Shaping a nanobody against NADH-quinone oxidoreductase subunit C

The target is bacterial NADH-quinone oxidoreductase subunit C, or possibly one domain of it: MTLEEIHQKLLTKFPQAVQGIEETVPEKSLKINPEHIISVIRFMKEEMQFETLGDLCGLDYPALPASCVAYHMQSYAHKMVVRLKCYLPRDGASIESVTALFKAANWLEREAFDMFGIRFNGHPELRRILCPEDWVGHPLRKDYQTPDYYNGMPVPLYFDNSNESPAGNAKT

The starting binder is a 116-residue nanobody: QVQLQESGGGLVQPGGSLRLSCAASGDIDSLILMGWYRQSPGKQRELVATITKKGYKKHVYSVKGRFTISRENAKNAWYLQMNSLKPEDTGVYYCHAMDEDDEESWGQGTQVTVSS

Computed backbone of the complex, before any changes:
């Protein structure tokens, strides 16, 4: 099964949800309307044998402006991974949680919330994973600046913004 | 539950280097945070560094440029590379992990002594 065949199946089933193929490196992505992400992912999981969420990550595009959530839908039967991307308003970014479909999404969505400030509606306990809960800012946004103070004291922590993420966002 | 075991501690001169290793066993696929803490004599245990499953890193500012946490994708292990060691880095170093249910696990600790 090819990405083009998957694209066509999704377009036929959800003509308003599929926004096209995006040429990205190292792999192409399917651009999905965020309002339909649950329906698309459920169909891929239940009807197309994409049974595993291999990854979920946030992205920050200040020039658009946009936030983005990328989903790596994995199929062992088809021996492939399909990358879905949902673009969101950069300020107030929110999207429905996929934790009802994938247990692994729980901490992945917490990580995207913590690092990028993207909220996931319906997540059972959406809270920070790496930053302290009262930390100001989201370290992987491109305009992030380490605060000078934390709780009235000189800041005690730094976050390594080198590109350790699968999404490749380690830019200054 | 996971079991954690540190190695690589010892005595080193100021300016020297050590590499700490943490080996994990048990339900390791559930781990989401892995890290290192230290306890200096007469002080509370403090964070040194944390790494997420995806490789995002956080370090305490006092080790900036000197210590680096790392892990290998296929291994049940993470590391603390400690360069330019100072006497104030002396203490017991503990590896730490947190799983997807927010349950913590700790190693037994390994002594690091920086002395001339």
């Amino acid at each position: 099964m090819t990405l083009e065949e998957i694209h066509q199946k999704l377009l036929t089933k959800f003509p308003q949800a599929v926004q096209g193929i995006e040429e990205t490196v190292p792999e192409k992505s399917l651009k999905i309307n965020p309002e339909h992400i649950i329906s698309v992912i459920r169909f891929m999981k239940e009807e197309m044998q994409f049974e595993t969420l291999g990854d979920l990550c946030g992205l920050d595009y200040p020039a658009l402006p946009a936030s983005c959530v990328a989903y790596h839908m994995q199929s062992y039967a088809h021996k492939m991974v399909v990358r879905l991307k949902c673009y969101l308003p950069r300020d107030g970014a929110s999207i429905e949680s996929v934790t009802a479909l994938f247990k692994a999404a729980n901490w992945l969505e917490r990580e995207a919330f913590d690092m990028f400030g993207i909220r996931f509606n319906g997540h059972p306990e959406l809270r920070r994973i790496l930053c302290p809960e009262d930390w100001v800012g989201h370290p992987l946004r491109k305009d992030y600046q380490t605060p000078d103070y934390y709780n009235g004291m000189p800041v005690p922590l730094y976050f390594d913004n080198s590109n350790e993420s699968p999404a490749g966002n380690a830019k200054t | 539950q996971v079991q954690l075991q540190e190695s690589g501690g010892g005595l080193v001169q100021p300016g020297g280097s050590l590499r700490l290793s943490c080996a994990a066993s048990g339900d390791i696929d559930s781990l989401i945070l892995m890290g290192w803490y230290r306890q200096s004599p007469g002080k509370q245990r403090e964070l040194v560094a944390t790494i997420t499953k995806k490789g995002y890193k956080k370090h305490v500012y006092s080790v900036k440029g000197r210590f680096t946490i790392s892990r290998e994708n296929a291994k049940n292990a993470w590391y603390l590379q400690m360069n330019s060691l100072k006497p104030e880095d002396t203490g017991v170093y503990y590896c730490h992990a947190m799983d997807e249910d927010d349950e913590e696990s700790w190693g037994q600790g390994t002594q690091v002594t920086v002395s001339s």

The site spans a helical stretch of the target from Trp107 to Phe116, loop residues including Arg127, Ile129, Leu130 and Leu140, and strands at Asp55 to Cys57 and Leu157 to Asp160. Numbering is sequential along each chain, not by an antibody scheme. All structures here are modeled, so every binding effect is a prediction rather than a measurement. Each design alters the current lead, the best nanobody so far.

What does Y56R do in CDR2, where the binder's Tyr56 rests against the target's Glu111, Met115 and Leu140? It is predicted to impair binding severely, and no reliable pose emerges. Arginine could in principle pair with the glutamate, but a flexible, charged chain is probably a poor substitute for a ring beside methionine and leucine.

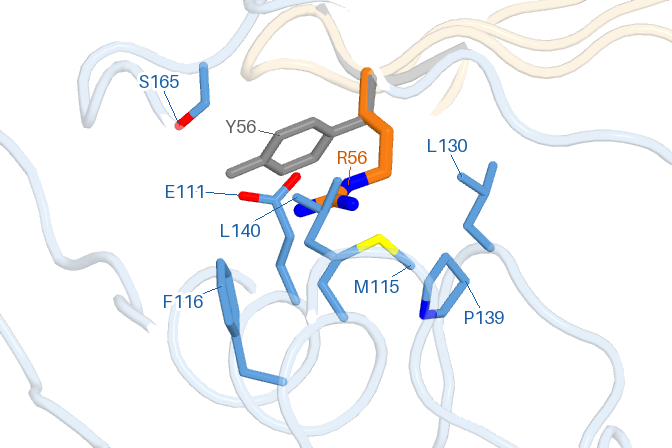
Y56R overlaid on the lead's pose near Glu111, Met115 and Leu140, with the old side chain gray, the new one orange and target residues blue. Throughout, dashed lines are the polar contacts of just the one model drawn; the text follows the consensus of the predictions, so the two can differ.

How about T52Y/K54G/Y56S? Besides Tyr56, this replaces the binder's Thr52, which hydrogen-bonds to the target's Glu111, and Lys54, which forms salt bridges with the target's Asp55 and Glu111. The predicted loss is large, with no trustworthy pose. Removing both a charge and a ring could explain it, though no swap can be blamed individually.

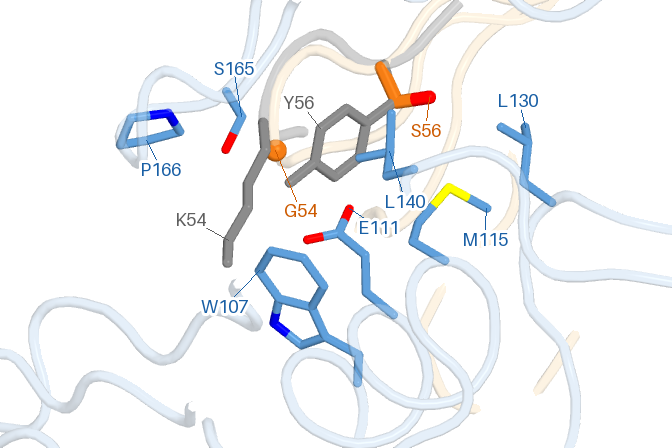
K54G and Y56S overlaid on the lead's pose near the target's Trp107, Glu111 and Met115.

Next, what comes of G55S/Y56F/E100Y? The binder's Gly55 grazes the target's Glu164, Tyr56 lies by Met115, and Glu100 in CDR3 leans on the target's Trp107. Predicted binding is essentially unchanged. Phe56 keeps the tyrosine's partners and adds the target's Asn161, Tyr100 still meets Trp107, and Ser55 remains peripheral. The ring at 56 may matter more than its hydroxyl.

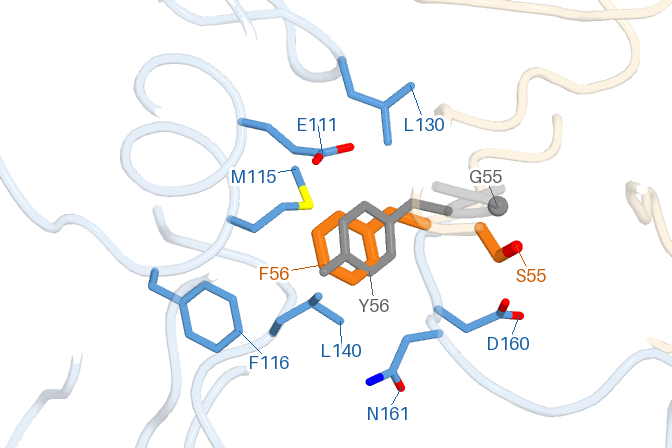
Y56F and G55S with the target's Glu111, Met115, Leu140 and Asn161.

What if the swaps are T52V/G55R/E100A? The binder's Thr52 touches the target's Glu111 and Leu130, Gly55 skims Glu164, and Glu100 meets Trp107. This design is predicted to impair binding heavily and cannot be placed with confidence. Valine lacks threonine's hydrogen-bonding hydroxyl, and arginine is far bulkier than glycine, but the cause is unresolved.

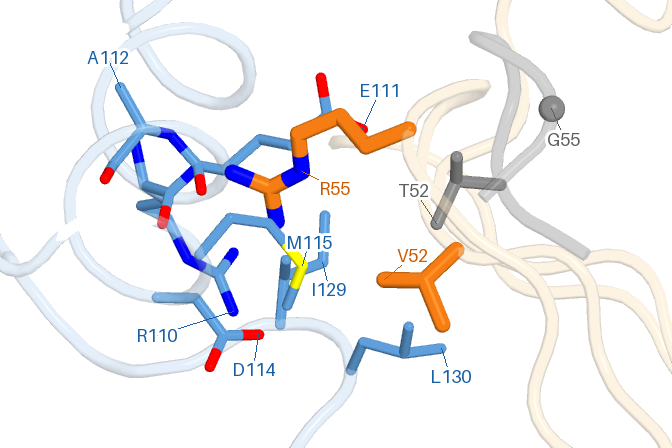
G55R and T52V overlaid on the lead's pose near the target's Glu111, Met115 and Leu130.

Where does I32L/L33I/Y56F leave things? In CDR1, the binder's Ile32 contacts the target's Trp107 and Ile129, and Leu33 also contacts Ile129, while Tyr56 sits by Met115. The result is a large predicted loss, without a dependable pose. Since Phe56 is tolerated in an earlier design, suspicion falls on the CDR1 pair, where side-chain branching may matter.

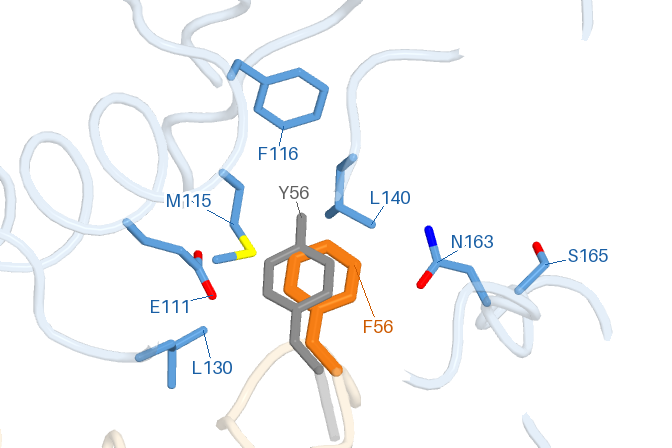
Y56F with the target's Glu111, Met115 and Leu140.

What about L33W alone, replacing the binder leucine that lies against the target's Ile129? It is predicted to impair binding sharply, again leaving the pose uncertain. Tryptophan is hydrophobic too, so its size and shape are the likelier problem.

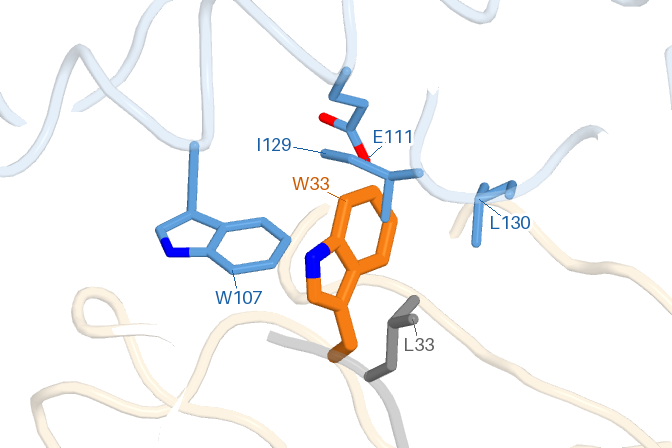
L33W with the target's Trp107, Ile129 and Leu130.

How does K53I/Y56W/K58W fare? The binder's Lys53 touches the target's Trp107, and Tyr56 touches Met115. Lys58 lies along the target's Leu130, Leu157 and Phe159, hydrogen-bonding to the Leu130 backbone. A steep predicted loss follows, with no credible pose. The tryptophans may crowd the interface, although the swap at 53 could also contribute.

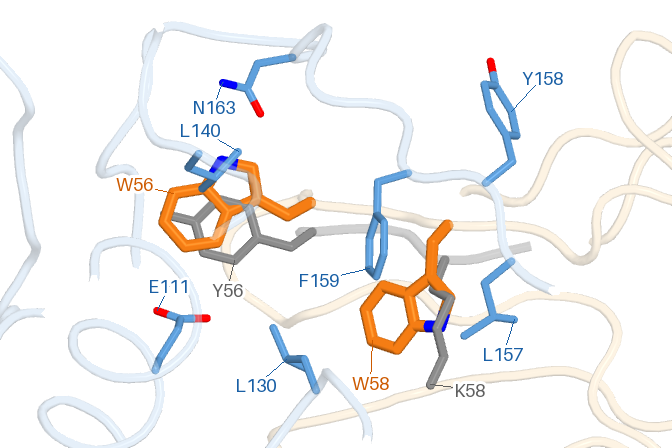
Y56W and K58W with the target's Leu130, Leu140, Leu157 and Phe159.

And G55N/H59L/M98K? The binder's Gly55 is at the fringe, His59 pairs backbone to backbone with the target's Tyr158, and Met98 in CDR3 has no lasting target contact. This is a predicted gain, and the design becomes the current lead. Leu59 keeps the backbone bond and also packs against Tyr158, while Asn55 and Lys98 make little or no contact and Leu33 slips off the target's Ile129. Leucine against an aromatic ring is a plausible benefit, but the swaps share the credit.

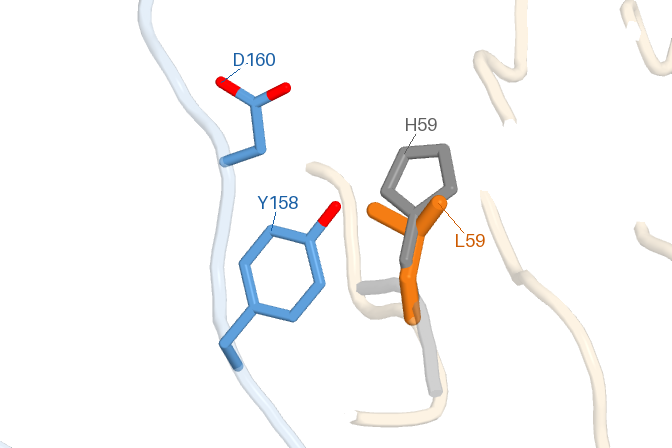
H59L with the target's Tyr158 and Asp160.

What happens with K54Q? The binder's Lys54 bridges the target's Asp55 and Glu111 and hydrogen-bonds to the backbone of the target's Leu56. The swap is predicted to impair binding greatly. Gln54 still hydrogen-bonds to Asp55 and that backbone, but the salt bridges are gone. This acidic spot apparently needs a positive charge as well as a hydrogen-bond donor.

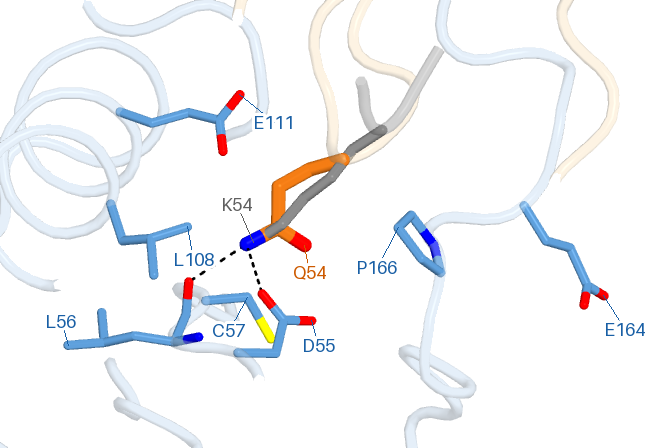
K54Q with the target's Asp55, Leu56 and Glu111.

What does N55H/K57Q/L59S bring? The binder's Asn55 brushes the target's Asn161 and Glu164, while Lys57 and Leu59 pair through their backbones with the target's Asp160 and Tyr158. It brings a predicted loss. Both pairings survive, but position 57 loses a backbone hydrogen bond to Asn161, and His55 stays marginal. Giving up a positive charge near Asp160 may hurt, as may serine's smaller surface, though it still touches Tyr158.

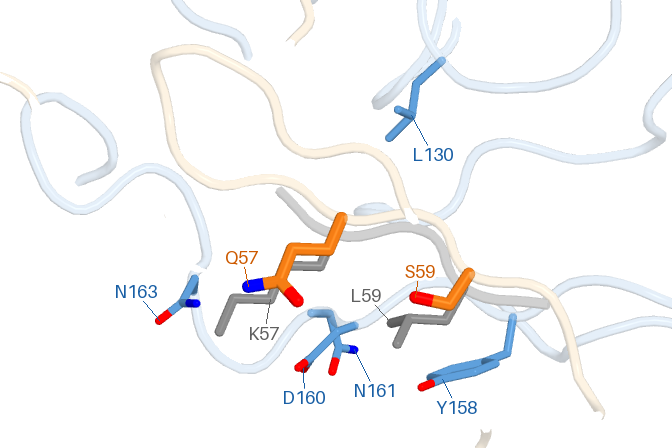
K57Q and L59S with the target's Tyr158, Asp160 and Asn161.

How does the lead take I32R/Y56N/D101S? The binder's Ile32 rests on the target's Trp107, Tyr56 on the patch around Met115, and Asp101 just reaches the target's Lys103. Predicted binding falls steeply, and no pose is convincing. Losing the ring at 56 fits the earlier results, but the other swaps may add to the damage.

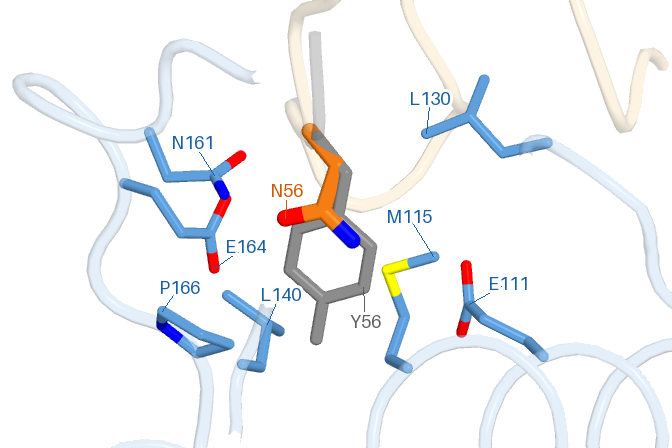
Y56N overlaid on the lead's pose near the target's Glu111, Met115 and Leu140.

What does Y56F do by itself? In the current lead, the binder's Tyr56 touches the target's Glu111, Met115, Leu140, Glu164 and Pro166. Predicted binding holds about level, so the lead stays. Phe56 retains Glu111, Met115 and Leu140 while letting go of the others, suggesting that the hydroxyl and those outer contacts are dispensable.

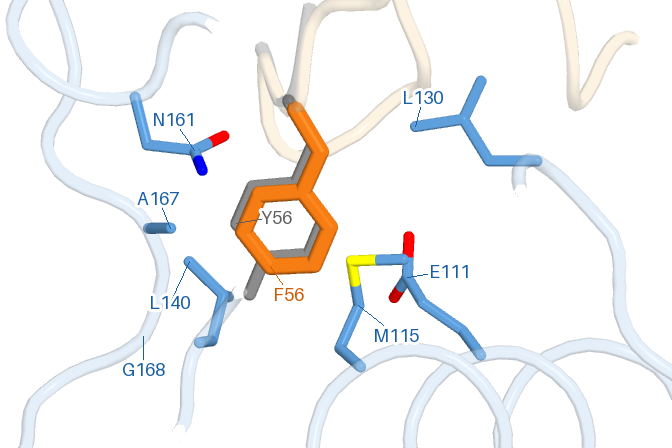
Y56F with the target's Glu111, Met115 and Leu140.

What follows from I32Q/K53R/K58M? The binder's Ile32 and Lys53 both touch the target's Trp107, and Lys58 runs along its Leu130, Leu157 and Phe159. The combination is predicted to improve binding and becomes the current lead. Gln32 adds a hydrogen bond to Trp107, which the binder's Leu33 and Lys98 now touch as Arg53 and Glu100 move away. Met58 gives up lysine's backbone hydrogen bond but keeps the packing. An uncharged chain plausibly suits those greasy neighbors, though its contribution is not isolated.

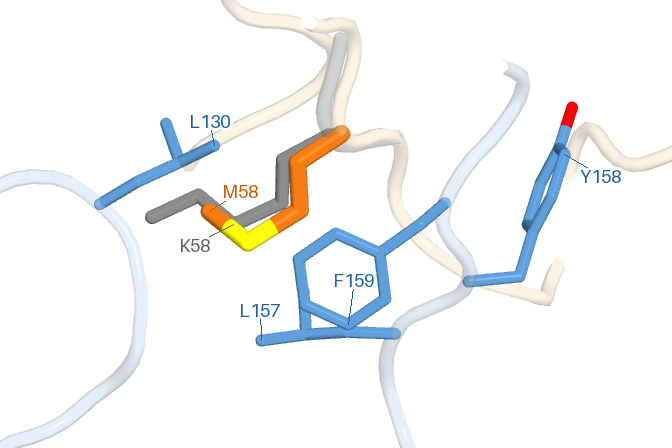
K58M with the target's Leu130, Leu157 and Phe159.

What about I28T, at a CDR1 position with no sustained target contact? It yields a predicted gain and takes over as the current lead. Thr28 does not engage the target either, but the binder's Leu33 regains the target's Ile129 while Lys98 leaves Trp107. The contacts give no clear explanation; a shift in the loop is possible.

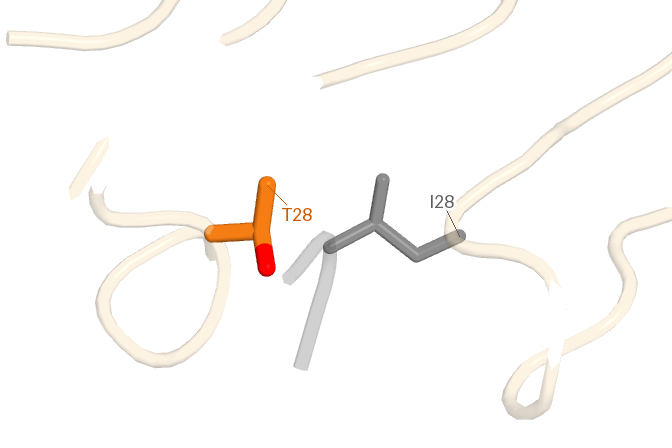
I28T, with no target residue close enough to draw.

What happens when Q32I reverses an earlier swap, removing the binder glutamine that packs and hydrogen-bonds with the target's Trp107? It is predicted to impair binding. Ile32 packs there without the bond, and the binder's Leu33 loses both Trp107 and Ile129. The binder's Arg53 and Glu100 now contact Trp107, evidently without compensating. This supports a role for glutamine itself.

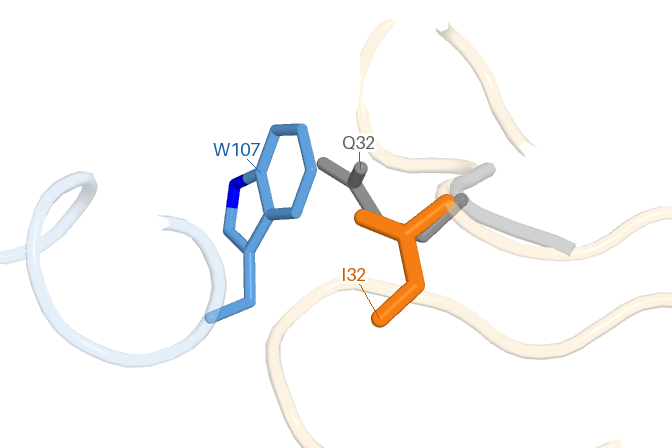
Q32I with the target's Trp107.

How does K98F play out, given that the binder's Lys98 only skims the target's Trp107? It is a predicted loss. Phe98 packs against Trp107, and the binder's Tyr56 and Met58 pick up contacts, but Gln32 loses its hydrogen bond, and Leu33 and Thr50 part from the target's Ile129 and Leu130. The new ring seems to disturb a better arrangement nearby.

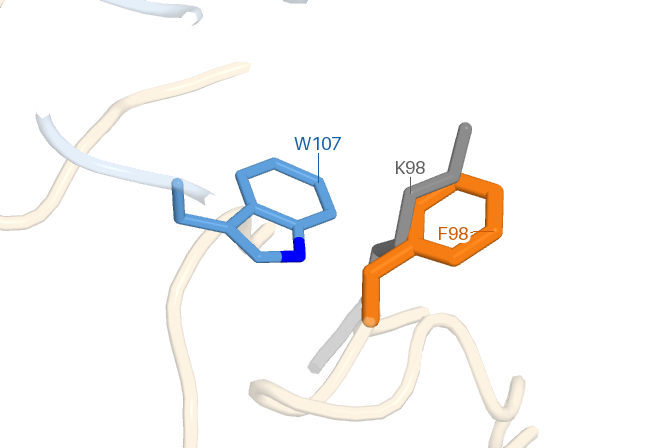
K98F with the target's Trp107.

What does Q32W make of the spot where the binder's glutamine hydrogen-bonds to the target's Trp107? The predicted loss is large. Trp32 touches the target's Trp107 and Leu108, but the hydrogen bond disappears and the binder's Leu33 again loses Ile129. Extra surface apparently cannot replace the smaller, polar side chain's fit.

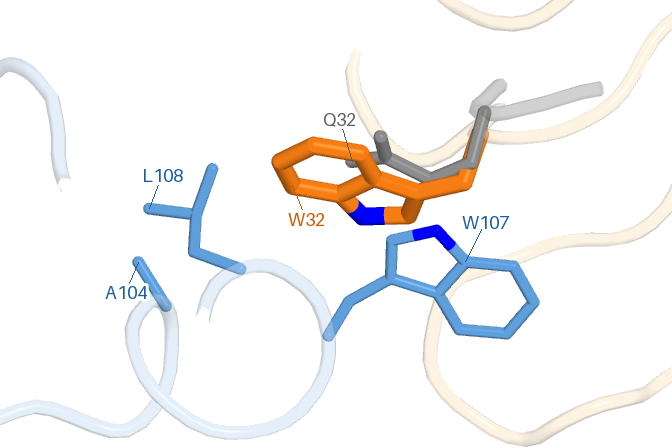
Q32W with the target's Ala104, Trp107 and Leu108.

What results from K54N/L59W/E100L? The binder's Lys54 holds the target's Asp55 and Glu111, Leu59 lies on Tyr158, and Glu100 grazes Trp107. Together the swaps are predicted to impair binding severely. Asn54 hydrogen-bonds to Glu111 but forms no salt bridge, and Gln32's bond to Trp107 is lost. Neither Trp59's added contact with the target's Asp160 nor a new salt bridge from the binder's Asp101 to its Lys103 makes up the difference. Given K54Q, the missing charge is the main suspect.

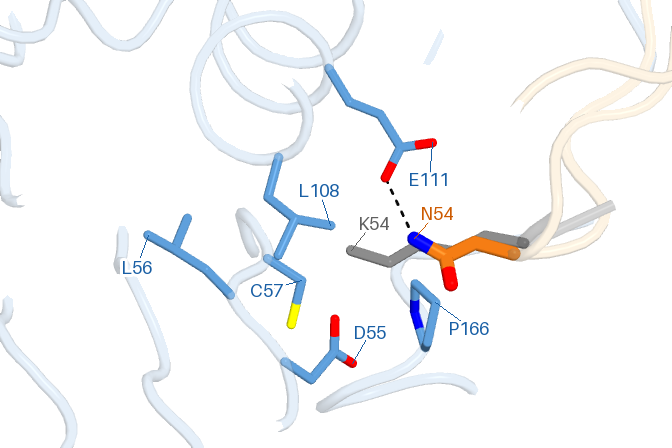
K54N with the target's Asp55, Leu56 and Glu111.

The best design overall carries I28T/I32Q/K53R/G55N/K58M/H59L/M98K, with a confidently modeled interface and a large predicted gain over the start: QVQLQESGGGLVQPGGSLRLSCAASGDTDSLQLMGWYRQSPGKQRELVATITRKNYKMLVYSVKGRFTISRENAKNAWYLQMNSLKPEDTGVYYCHAKDEDDEESWGQGTQVTVSS

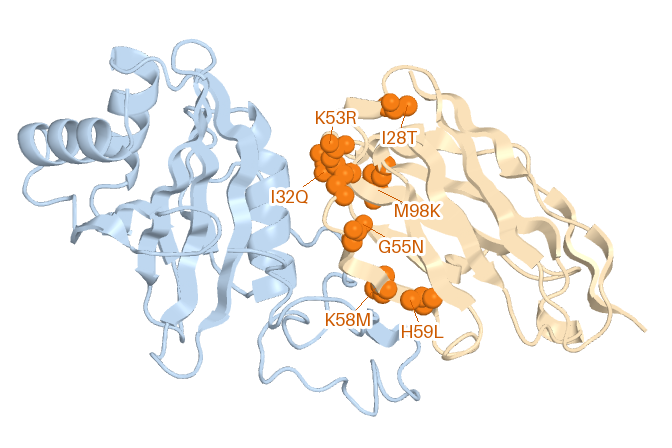
The final complex, with the target pale blue, the binder pale orange and side chains changed from the start as orange spheres.

So what does this target want? The predictions favor a positively charged lysine at binder position 54, between the target's Asp55 and Glu111, and tyrosine or phenylalanine at 56 against its Met115 and Leu140. They favor glutamine at 32 for the target's Trp107, leucine at 33 for Ile129, and, for unclear reasons, threonine at 28. Methionine at 58 and leucine at 59 suit the target's Leu130, Leu157, Tyr158 and Phe159, although both arrive alongside other swaps.

The modeled interface also keeps backbone pairing from binder residues 57, 59 and 61 to the target's Asp160, Tyr158 and Pro156. The binder's Thr50 and Thr52 meet Leu130, and its Asp102, never varied, forms salt bridges with the target's Arg110 and Arg127. The predictions argue against neutralizing position 54, dropping the ring at 56, or putting bulky aromatics at 32, 33 or 98, where any added contact can come at the expense of the fit around Trp107 and Ile129.